# Designing a minibinder against OsmC

A lone cysteine marks this site on osmotically inducible protein OsmC, from the Bacteroidota/Chlorobiota group, in the turn between a helix and an exposed strand. The binder has 63 residues.

Target sequence: MPKIEIKRLNDNYLMEAKAENGSTVLLDASKAAGGDESGFSPMQLLLAGLGGCTSIDVISILKKQRADIKDMQVTVEGERQKGVVPSLWEKAHVHFKFFGNLENEKAARAIELSMTKYCSATKTLEMSCAITYSFEVIKQSIVL

Starting binder: GEDESRPTKVMDYDKDGKLLAAYDLDTKEAYVVSPEELKGMPFYELLLEMAKEFIEESKKRYQ

Predicted complex (target, then binder):
């Protein structure tokens, strides 16, 4: 059973989350909640998990297709329920920016496969959150 | 040449690959999914709202 250990690092809300493989991430509260913003808020980490999960799928799919990409940048924007406690993520939008000689159809297909079939984070969040995505491909000429 | 990296159209999809919105950067034409196409889908009111927001943000971001 996978385990995450969370350790408080100061007299406020700074935490370190540690995975079994030794990887770490810092957590903190927002300034509005009395924290120092010295790490992800826990709710932000859910969005990072969504973006990260589908990004790994997309990279895997595109590698198998031998796609010519130089870079991929992903942003995730979310909106919380208003006037409700607890307030859930009710909207999440994932935008992919691909750099390389990649056809739009391949980019769209790779994201669709991730979102519909492979992305466990999407499937985990979709029961409470409207999830959308977009992408753009920035083709770069070979320099020299 | 130098703007080869600029997309000519940007598109917004729901998680199942349904096209919700598209904005053509050259013609400035916008598409937003009809409410009837979304009727009965989970979160369809939020999806329509997000599609409209996508178009407005695209107009600002890409001129």
């Amino acid at each position: 059973m996978p385990k995450i250990e969370i350790k408080r690092l100061n007299d406020n809300y700074l935490m370190e989350a540690k995975a079994e493989n030794g990887s770490t991430v810092l957590l903190d509260a927002s300034k509005a909640a009395g924290g120092d913003e010295s790490g992800f808020s826990p709710m932000q980490l859910l969005l990072a998990g969504l973006g990260g999960c589908t990004s790994i799928d997309v990279i895997s799919i595109l590698k198998k297709q031998r796609a010519d990409i130089k870079d991929m940048q992903v942003t995730v924007e979310g909106e919380r329920q208003k006037g409700v406690v607890p307030s859930l993520w009710e909207k999440a939008h994932v935008h992919f920016k691909f750099f390389g000689n990649l056809e739009n159809e391949k980019a769209a297909r790779a994201i669709e496969l991730s979102m519909t079939k492979y992305c466990s984070a999407t499937k985990t969040l979709e029961m409470s959150c409207a999830i959308t995505y977009s992408f753009e491909v920035i083709k770069q000429s070979i320099v020299l | 040449g130098e703007d080869e990296s600029r997309p000519t159209k940007v598109m917004d999809y729901d998680k199942d690959g349904k096209l919700l919105a598209a904005y053509d950067l050259d013609t400035k034409e916008a598409y937003v999914v009809s409410p009837e196409e979304l009727k009965g889908m989970p979160f369809y009111e939020l999806l329509l709202e997000m599609a409209k927001e996508f178009i407005e943000e695209s107009k600002k971001r890409y001129q």

All structures and binding outcomes here are computed estimates, and none has been measured. Each step makes replacements in the template, the best design so far. Replaced residues are always the binder's.

## The loops beside the target's helix end

Does K15->S + E57->R give better predicted affinity than the template has? Loop residue K15 forms a salt bridge with target E126 and touches T122 and I131, while helix residue E57 lies near the like-charged target E77. No, affinity is about equal, and the template stays. S15 hydrogen-bonds to E126 and keeps its backbone bond to I131, and R57 pairs with E77, so one salt bridge may offset another.

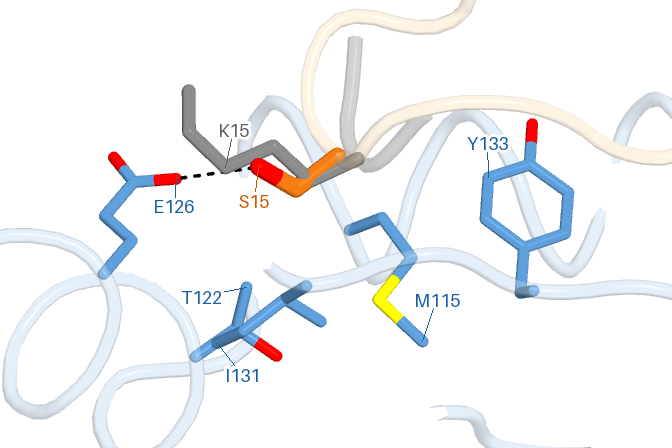
K15->S near target T122, E126 and I131, with the old side chain gray, the new one orange and target residues blue. In every panel, a dashed line is a polar contact in that particular model; the text follows the consensus of the predictions, so the two can differ.

What consequence does F43->S + Y62->F have for predicted binding? Loop residue F43 covers target M127 through A130, including the cysteine, C129, and Y62 hydrogen-bonds to target E136. Binding becomes much weaker. The variant finds no reliable placement, perhaps because it loses both a ring and a hydroxyl that held the target.

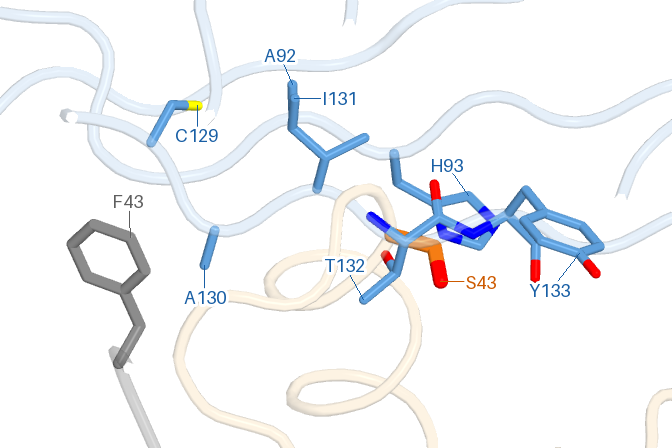
F43->S, laid onto the earlier design's pose, near target C129, A130 and I131.

Does D16->E + F43->S push predicted affinity up or down? Loop residue D16 only grazes the target's helix, whereas F43 lies across its turn. Down, by a lot. E16 stays peripheral and S43 merely brushes target A130. Serine is shared by both setbacks and is probably too small to cover the turn.

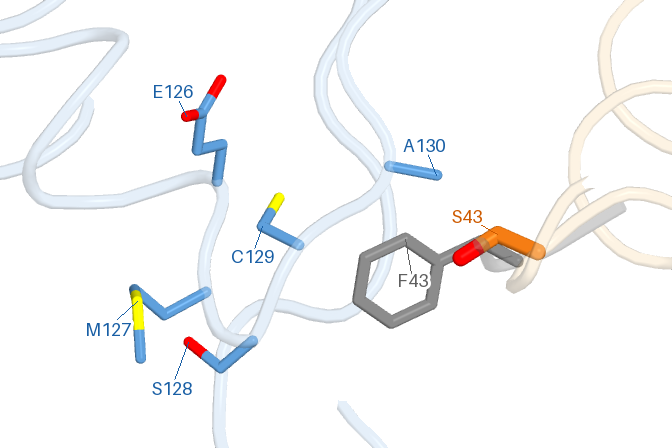
F43->S beside target M127, S128, C129 and A130.

## The face of the target's sheet

Would ordering S5->D + D12->M + L46->K be expected to give a better binder? Loop residue S5 hardly reaches the target, strand residue D12 hydrogen-bonds to target H93, and helix residue L46 rests on target E90, K91 and A130. Yes, a better binder, which becomes the template. D5 stays marginal, M12 lies against H93 and T132, and K46 keeps leucine's contacts while adding a salt bridge to E90. Better packing and charge pairing may both help.

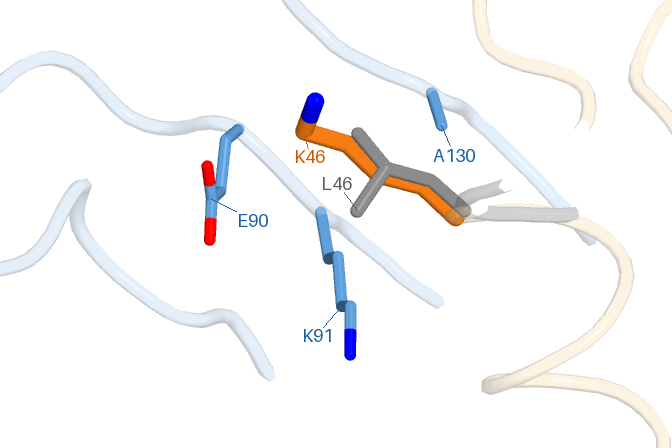
L46->K beside target E90, K91 and A130.

Does Y13->V + F43->L bring about stronger predicted binding? Strand residue Y13 pairs its backbone with target Y133 and leans on Y133 and F135, while F43 covers the turn. No, binding weakens sharply. No dependable pose emerges, suggesting that smaller aliphatic groups cannot stand in for one or both rings.

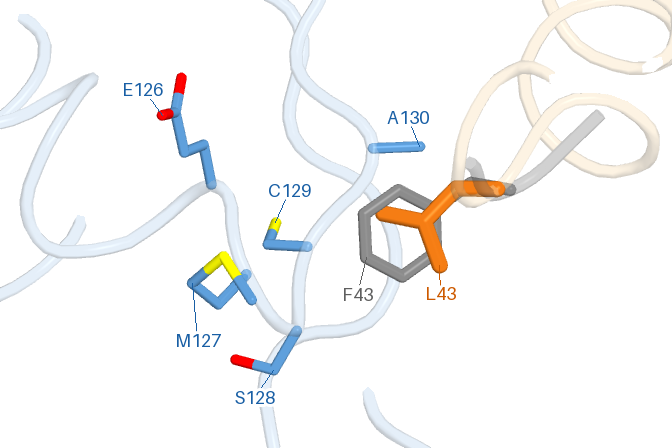
F43->L beside target M127 through A130.

In predicted binding, is M12->A + K15->R an improvement or a regression? M12 contacts target H93 and T132, and K15 pairs with target E126. A regression. R15 preserves lysine's contacts, but A12 scarcely reaches the sheet, making the shortened side chain the likelier cause.

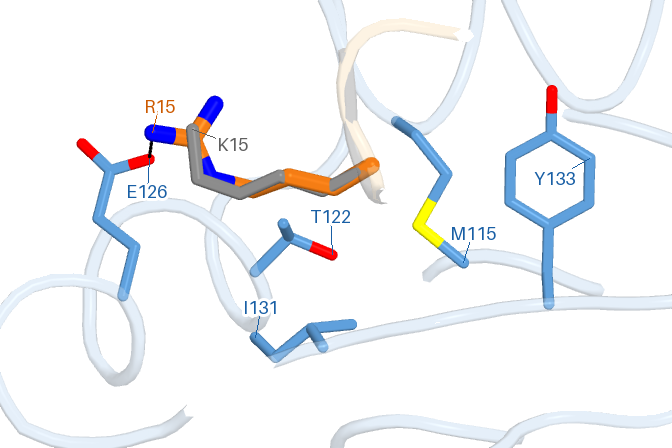
K15->R near target T122, E126 and I131.

Does K15->F + E53->W give better predicted affinity? K15 holds target E126 and touches T122, while helix residue E53 only skims target K91 in this template. No, far poorer affinity. F15 loses the salt bridge and the T122 contact, and W53 settles against target E77 and H93. Bulky rings may be ill suited to these charged surroundings.

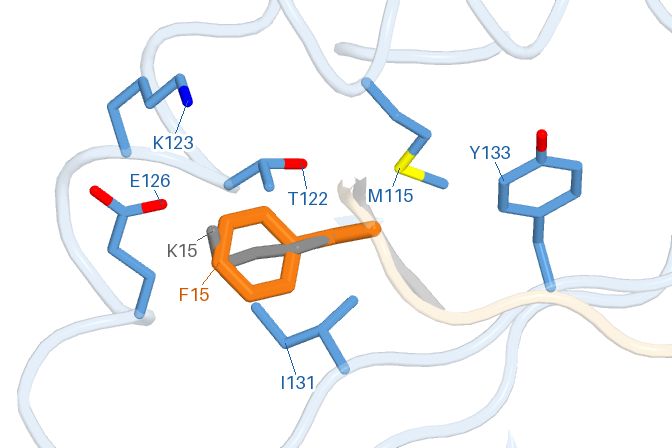
K15->F near target T122, K123, E126 and I131.

## The paired strands and the cysteine turn

What does Y13->M + F43->I + M50->E do to predicted binding? Y13 meets target Y133 and F135, F43 spans the turn, and helix residue M50 touches target K91 and T132. Binding becomes much weaker. M13 retains tyrosine's partners, but I43 reaches only A130, and E50 gives up T132 while forming a salt bridge with K91. Lost packing plausibly outweighs the new charge pair.

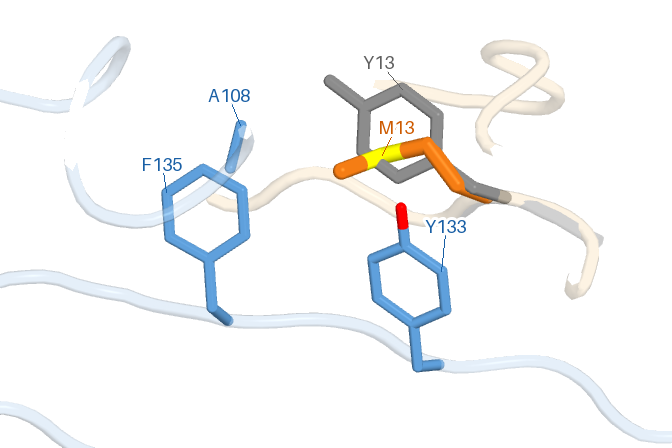
Y13->M beside target A108, Y133 and F135.

Does M12->I + Y13->S + K46->Y move predicted affinity up or down? M12 sits on target H93 and T132, Y13 on Y133 and F135, and K46 pairs with target E90. Steeply down. I12 keeps the same partners, S13 loses F135, and Y46 trades the salt bridge for a hydrogen bond. Either loss could contribute.

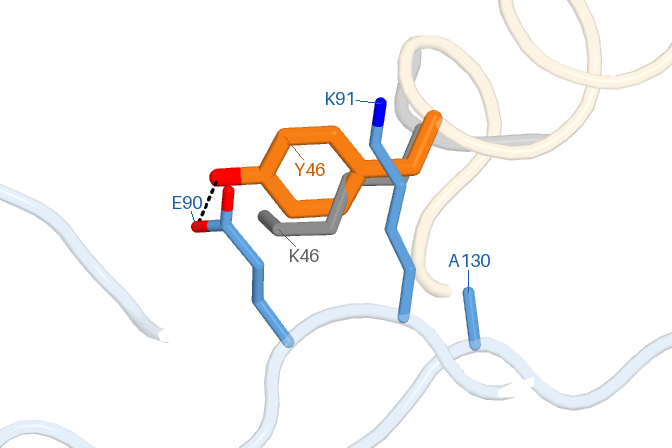
K46->Y beside target E90, K91 and A130.

Would D14->S + F43->H be expected to make a better binder? Strand residue D14 has only slight contact with target I131 through Y133, and F43 rests on the turn. Yes, a better binder, and both replacements enter the template. S14 remains marginal. H43 still covers target S128 through A130 and also hydrogen-bonds to the backbone of E126 and M127. A polar ring seems suited to this helix end, though removing aspartate's charge may also count.

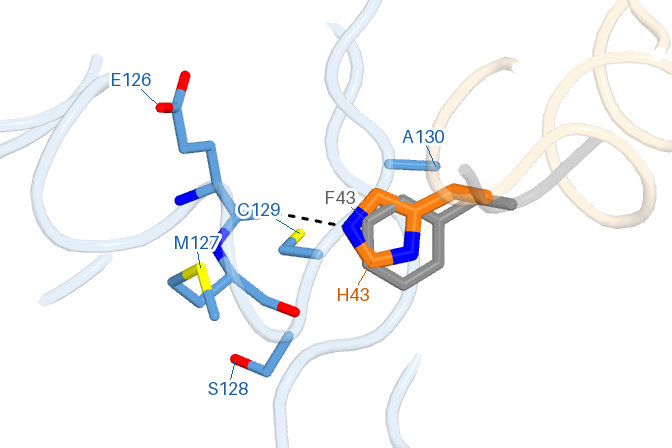
F43->H beside target E126 through A130.

Does D5->S + M12->P + L47->S bring stronger predicted binding? D5 grazes target K139, M12 lies on H93 and T132, and helix residue L47 touches target A130. No, binding weakens greatly. All three new residues make only faint contact. Proline also lacks a backbone NH and may distort the binder's strand.

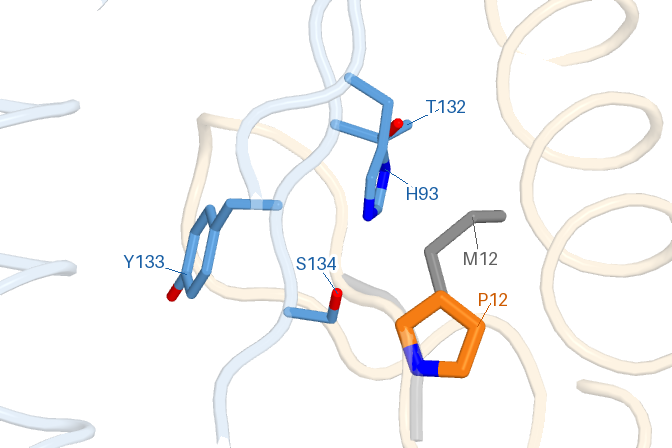
M12->P near target H93, T132, Y133 and S134.

## The rim of the interface

Is D5->V + E53->Y + F54->Q a predicted improvement or regression? D5 skims target K139, E53 now forms a salt bridge with target K91, and helix residue F54 brushes target S134. A large regression. V5 gains a backbone bond with K139, but Y53 has no lasting contact and Q54 only grazes target H93. The lost salt bridge may matter, as may any support F54 gives the binder's own fold.

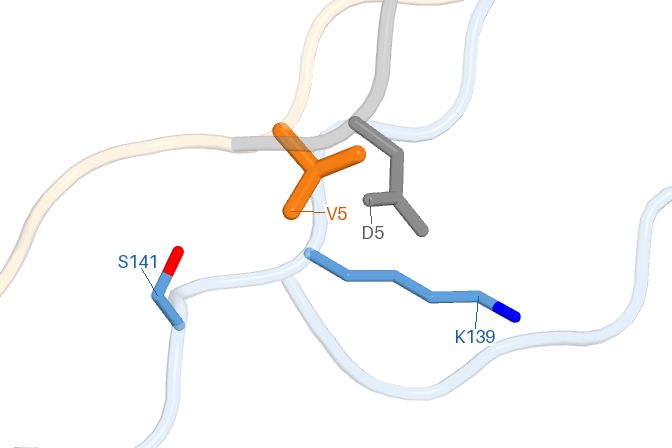
D5->V near target K139 and S141.

Does Y13->L + F54->Y give better predicted affinity? Y13 pairs with and leans on target Y133, and F54 just reaches target S134. No, poorer affinity. L13 keeps both interactions and Y54 sits closer against S134. Apart from K15 slipping off target T122, the contacts offer little explanation.

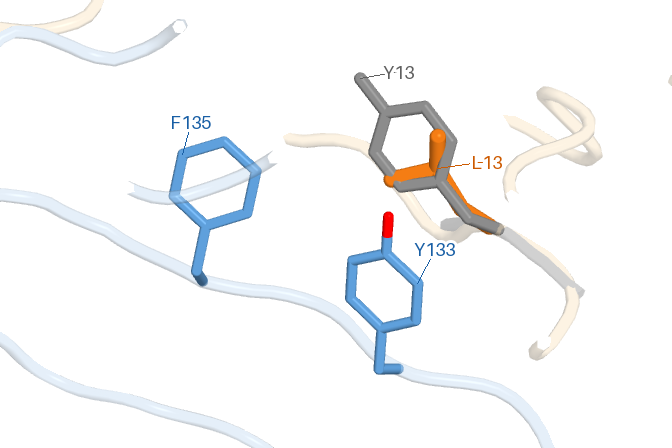
Y13->L beside target Y133 and F135.

What consequence does K15->N + D16->R have for predicted binding? K15 touches target M115, T122 and I131 and pairs with E126, while D16 skims target E112 and T116. Essentially none, so the template stands. N15 keeps most of the packing and hydrogen-bonds to E126, and R16 stays peripheral. As with serine, a neutral polar partner for E126 appears sufficient.

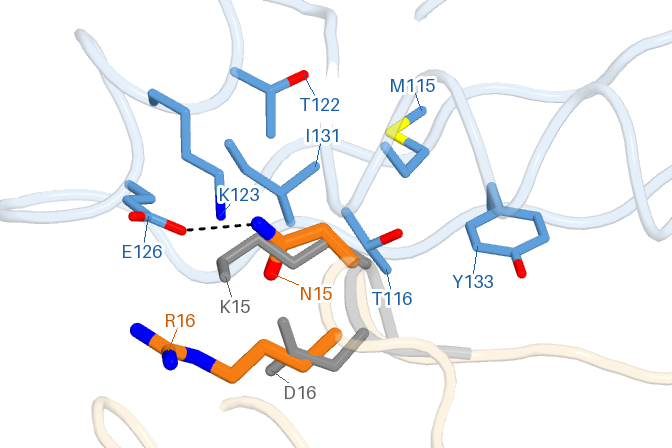
K15->N + D16->R near target M115, T116, T122, E126 and I131.

Does D5->P + K15->F push predicted affinity up or down? D5 hardly meets target K139, and K15 holds the salt bridge to target E126. Down. P5 is just as marginal, while F15 keeps the packing and backbone bond but offers E126 no polar partner. That gap could explain why both variants with F15 fall behind.

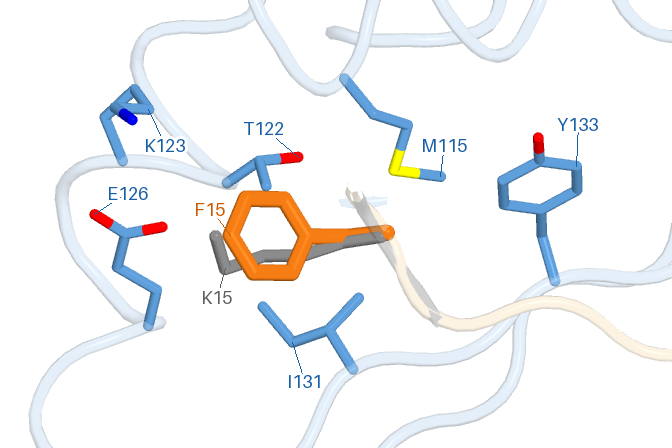
K15->F near target M115, T122, E126 and I131.

Would ordering L47->I + E49->A be expected to give a better binder? L47 touches target A130, and helix residue E49 forms a salt bridge with target K91. No, a much worse binder. I47 only brushes A130 and A49 has no stable contact, so the helix probably loses part of its grip on the sheet.

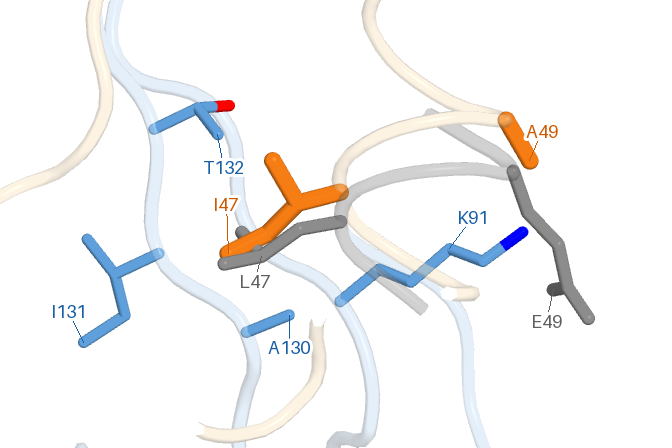
L47->I + E49->A near target K91, A130, I131 and T132.

## The binder's N-terminal segment

Does E4->W + D5->Q bring about stronger predicted binding? Loop residue E4 rests on target I138, and D5 grazes K139. No, binding roughly matches the template, which is kept. W4 spreads over target F99 and I138 through Q140, and Q5 bonds to the K139 backbone. These contacts may add little because both chains are likely flexible near their ends.

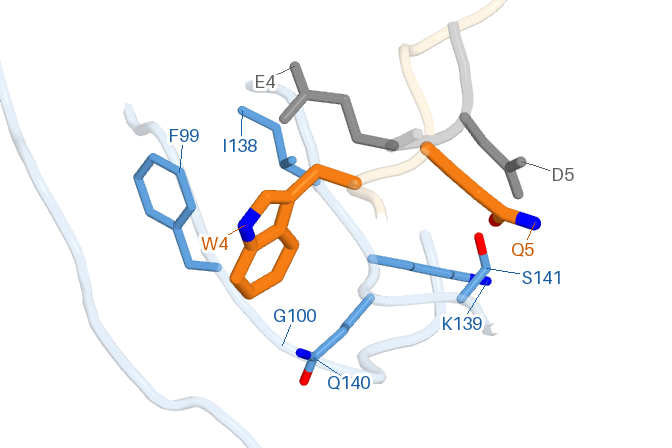
E4->W + D5->Q near target F99, I138, K139, Q140 and S141.

In predicted binding, is M11->L + L25->V an improvement or a regression? Strand residue M11 skims target Y133 and S134, and loop residue L25 has no consistent target contact. An improvement, and both are carried forward. L11 lies against target F135 and bonds to its backbone, while binder P7 and V10 reach target E136. Longer strand pairing is a plausible reason, though V25, still away from the target, could act through the fold.

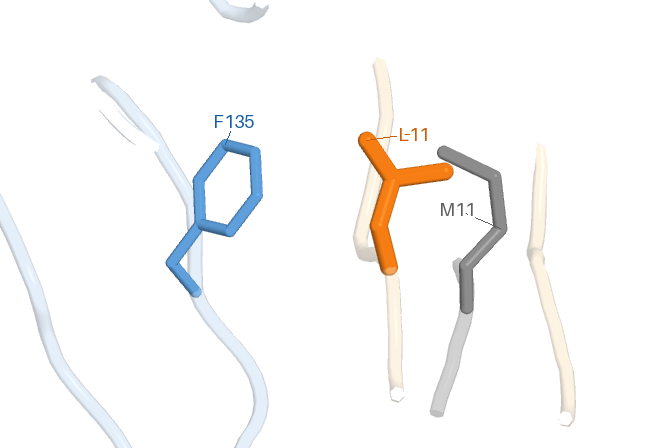
M11->L beside target F135.

## The whole interface

The best design carries S5->D + M11->L + D12->M + D14->S + L25->V + F43->H + L46->K. It is predicted to bind far better than the starting binder, with a confidently modelled interface.

Final binder: GEDEDRPTKVLMYSKDGKLLAAYDVDTKEAYVVSPEELKGMPHYEKLLEMAKEFIEESKKRYQ

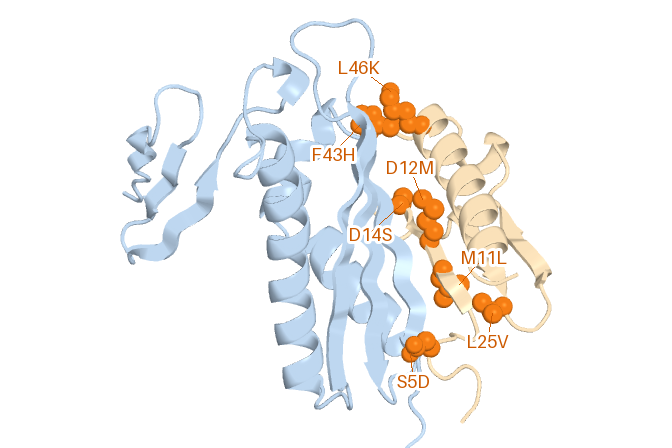
The final complex, with the target pale blue, the binder pale orange and side chains that differ from the start as orange spheres.

What does this target want from a binder? Every step combines replacements, so single-position preferences are inferences. The predictions favor backbone pairing from binder positions 11, 13 and 15 to target F135, Y133 and I131. They favor leucine at 11, a sizeable nonpolar side chain such as methionine at 12, and tyrosine at 13. Position 15 fares best with a polar partner for target E126.

At the cysteine turn, the predictions favor a ring at binder position 43, especially histidine, which can also bond to the target's backbone. On the binder's helix, they favor K46 beside target E90, E49 paired with K91, and M50 against K91 and T132, with L47, E53 and F54 retained.

They disfavor serine or aliphatic side chains at 43, alanine or proline at 12, phenylalanine at 15, large aromatics at 53 and replacing Y13. Extra contacts from the binder's N-terminal tail bring no predicted gain.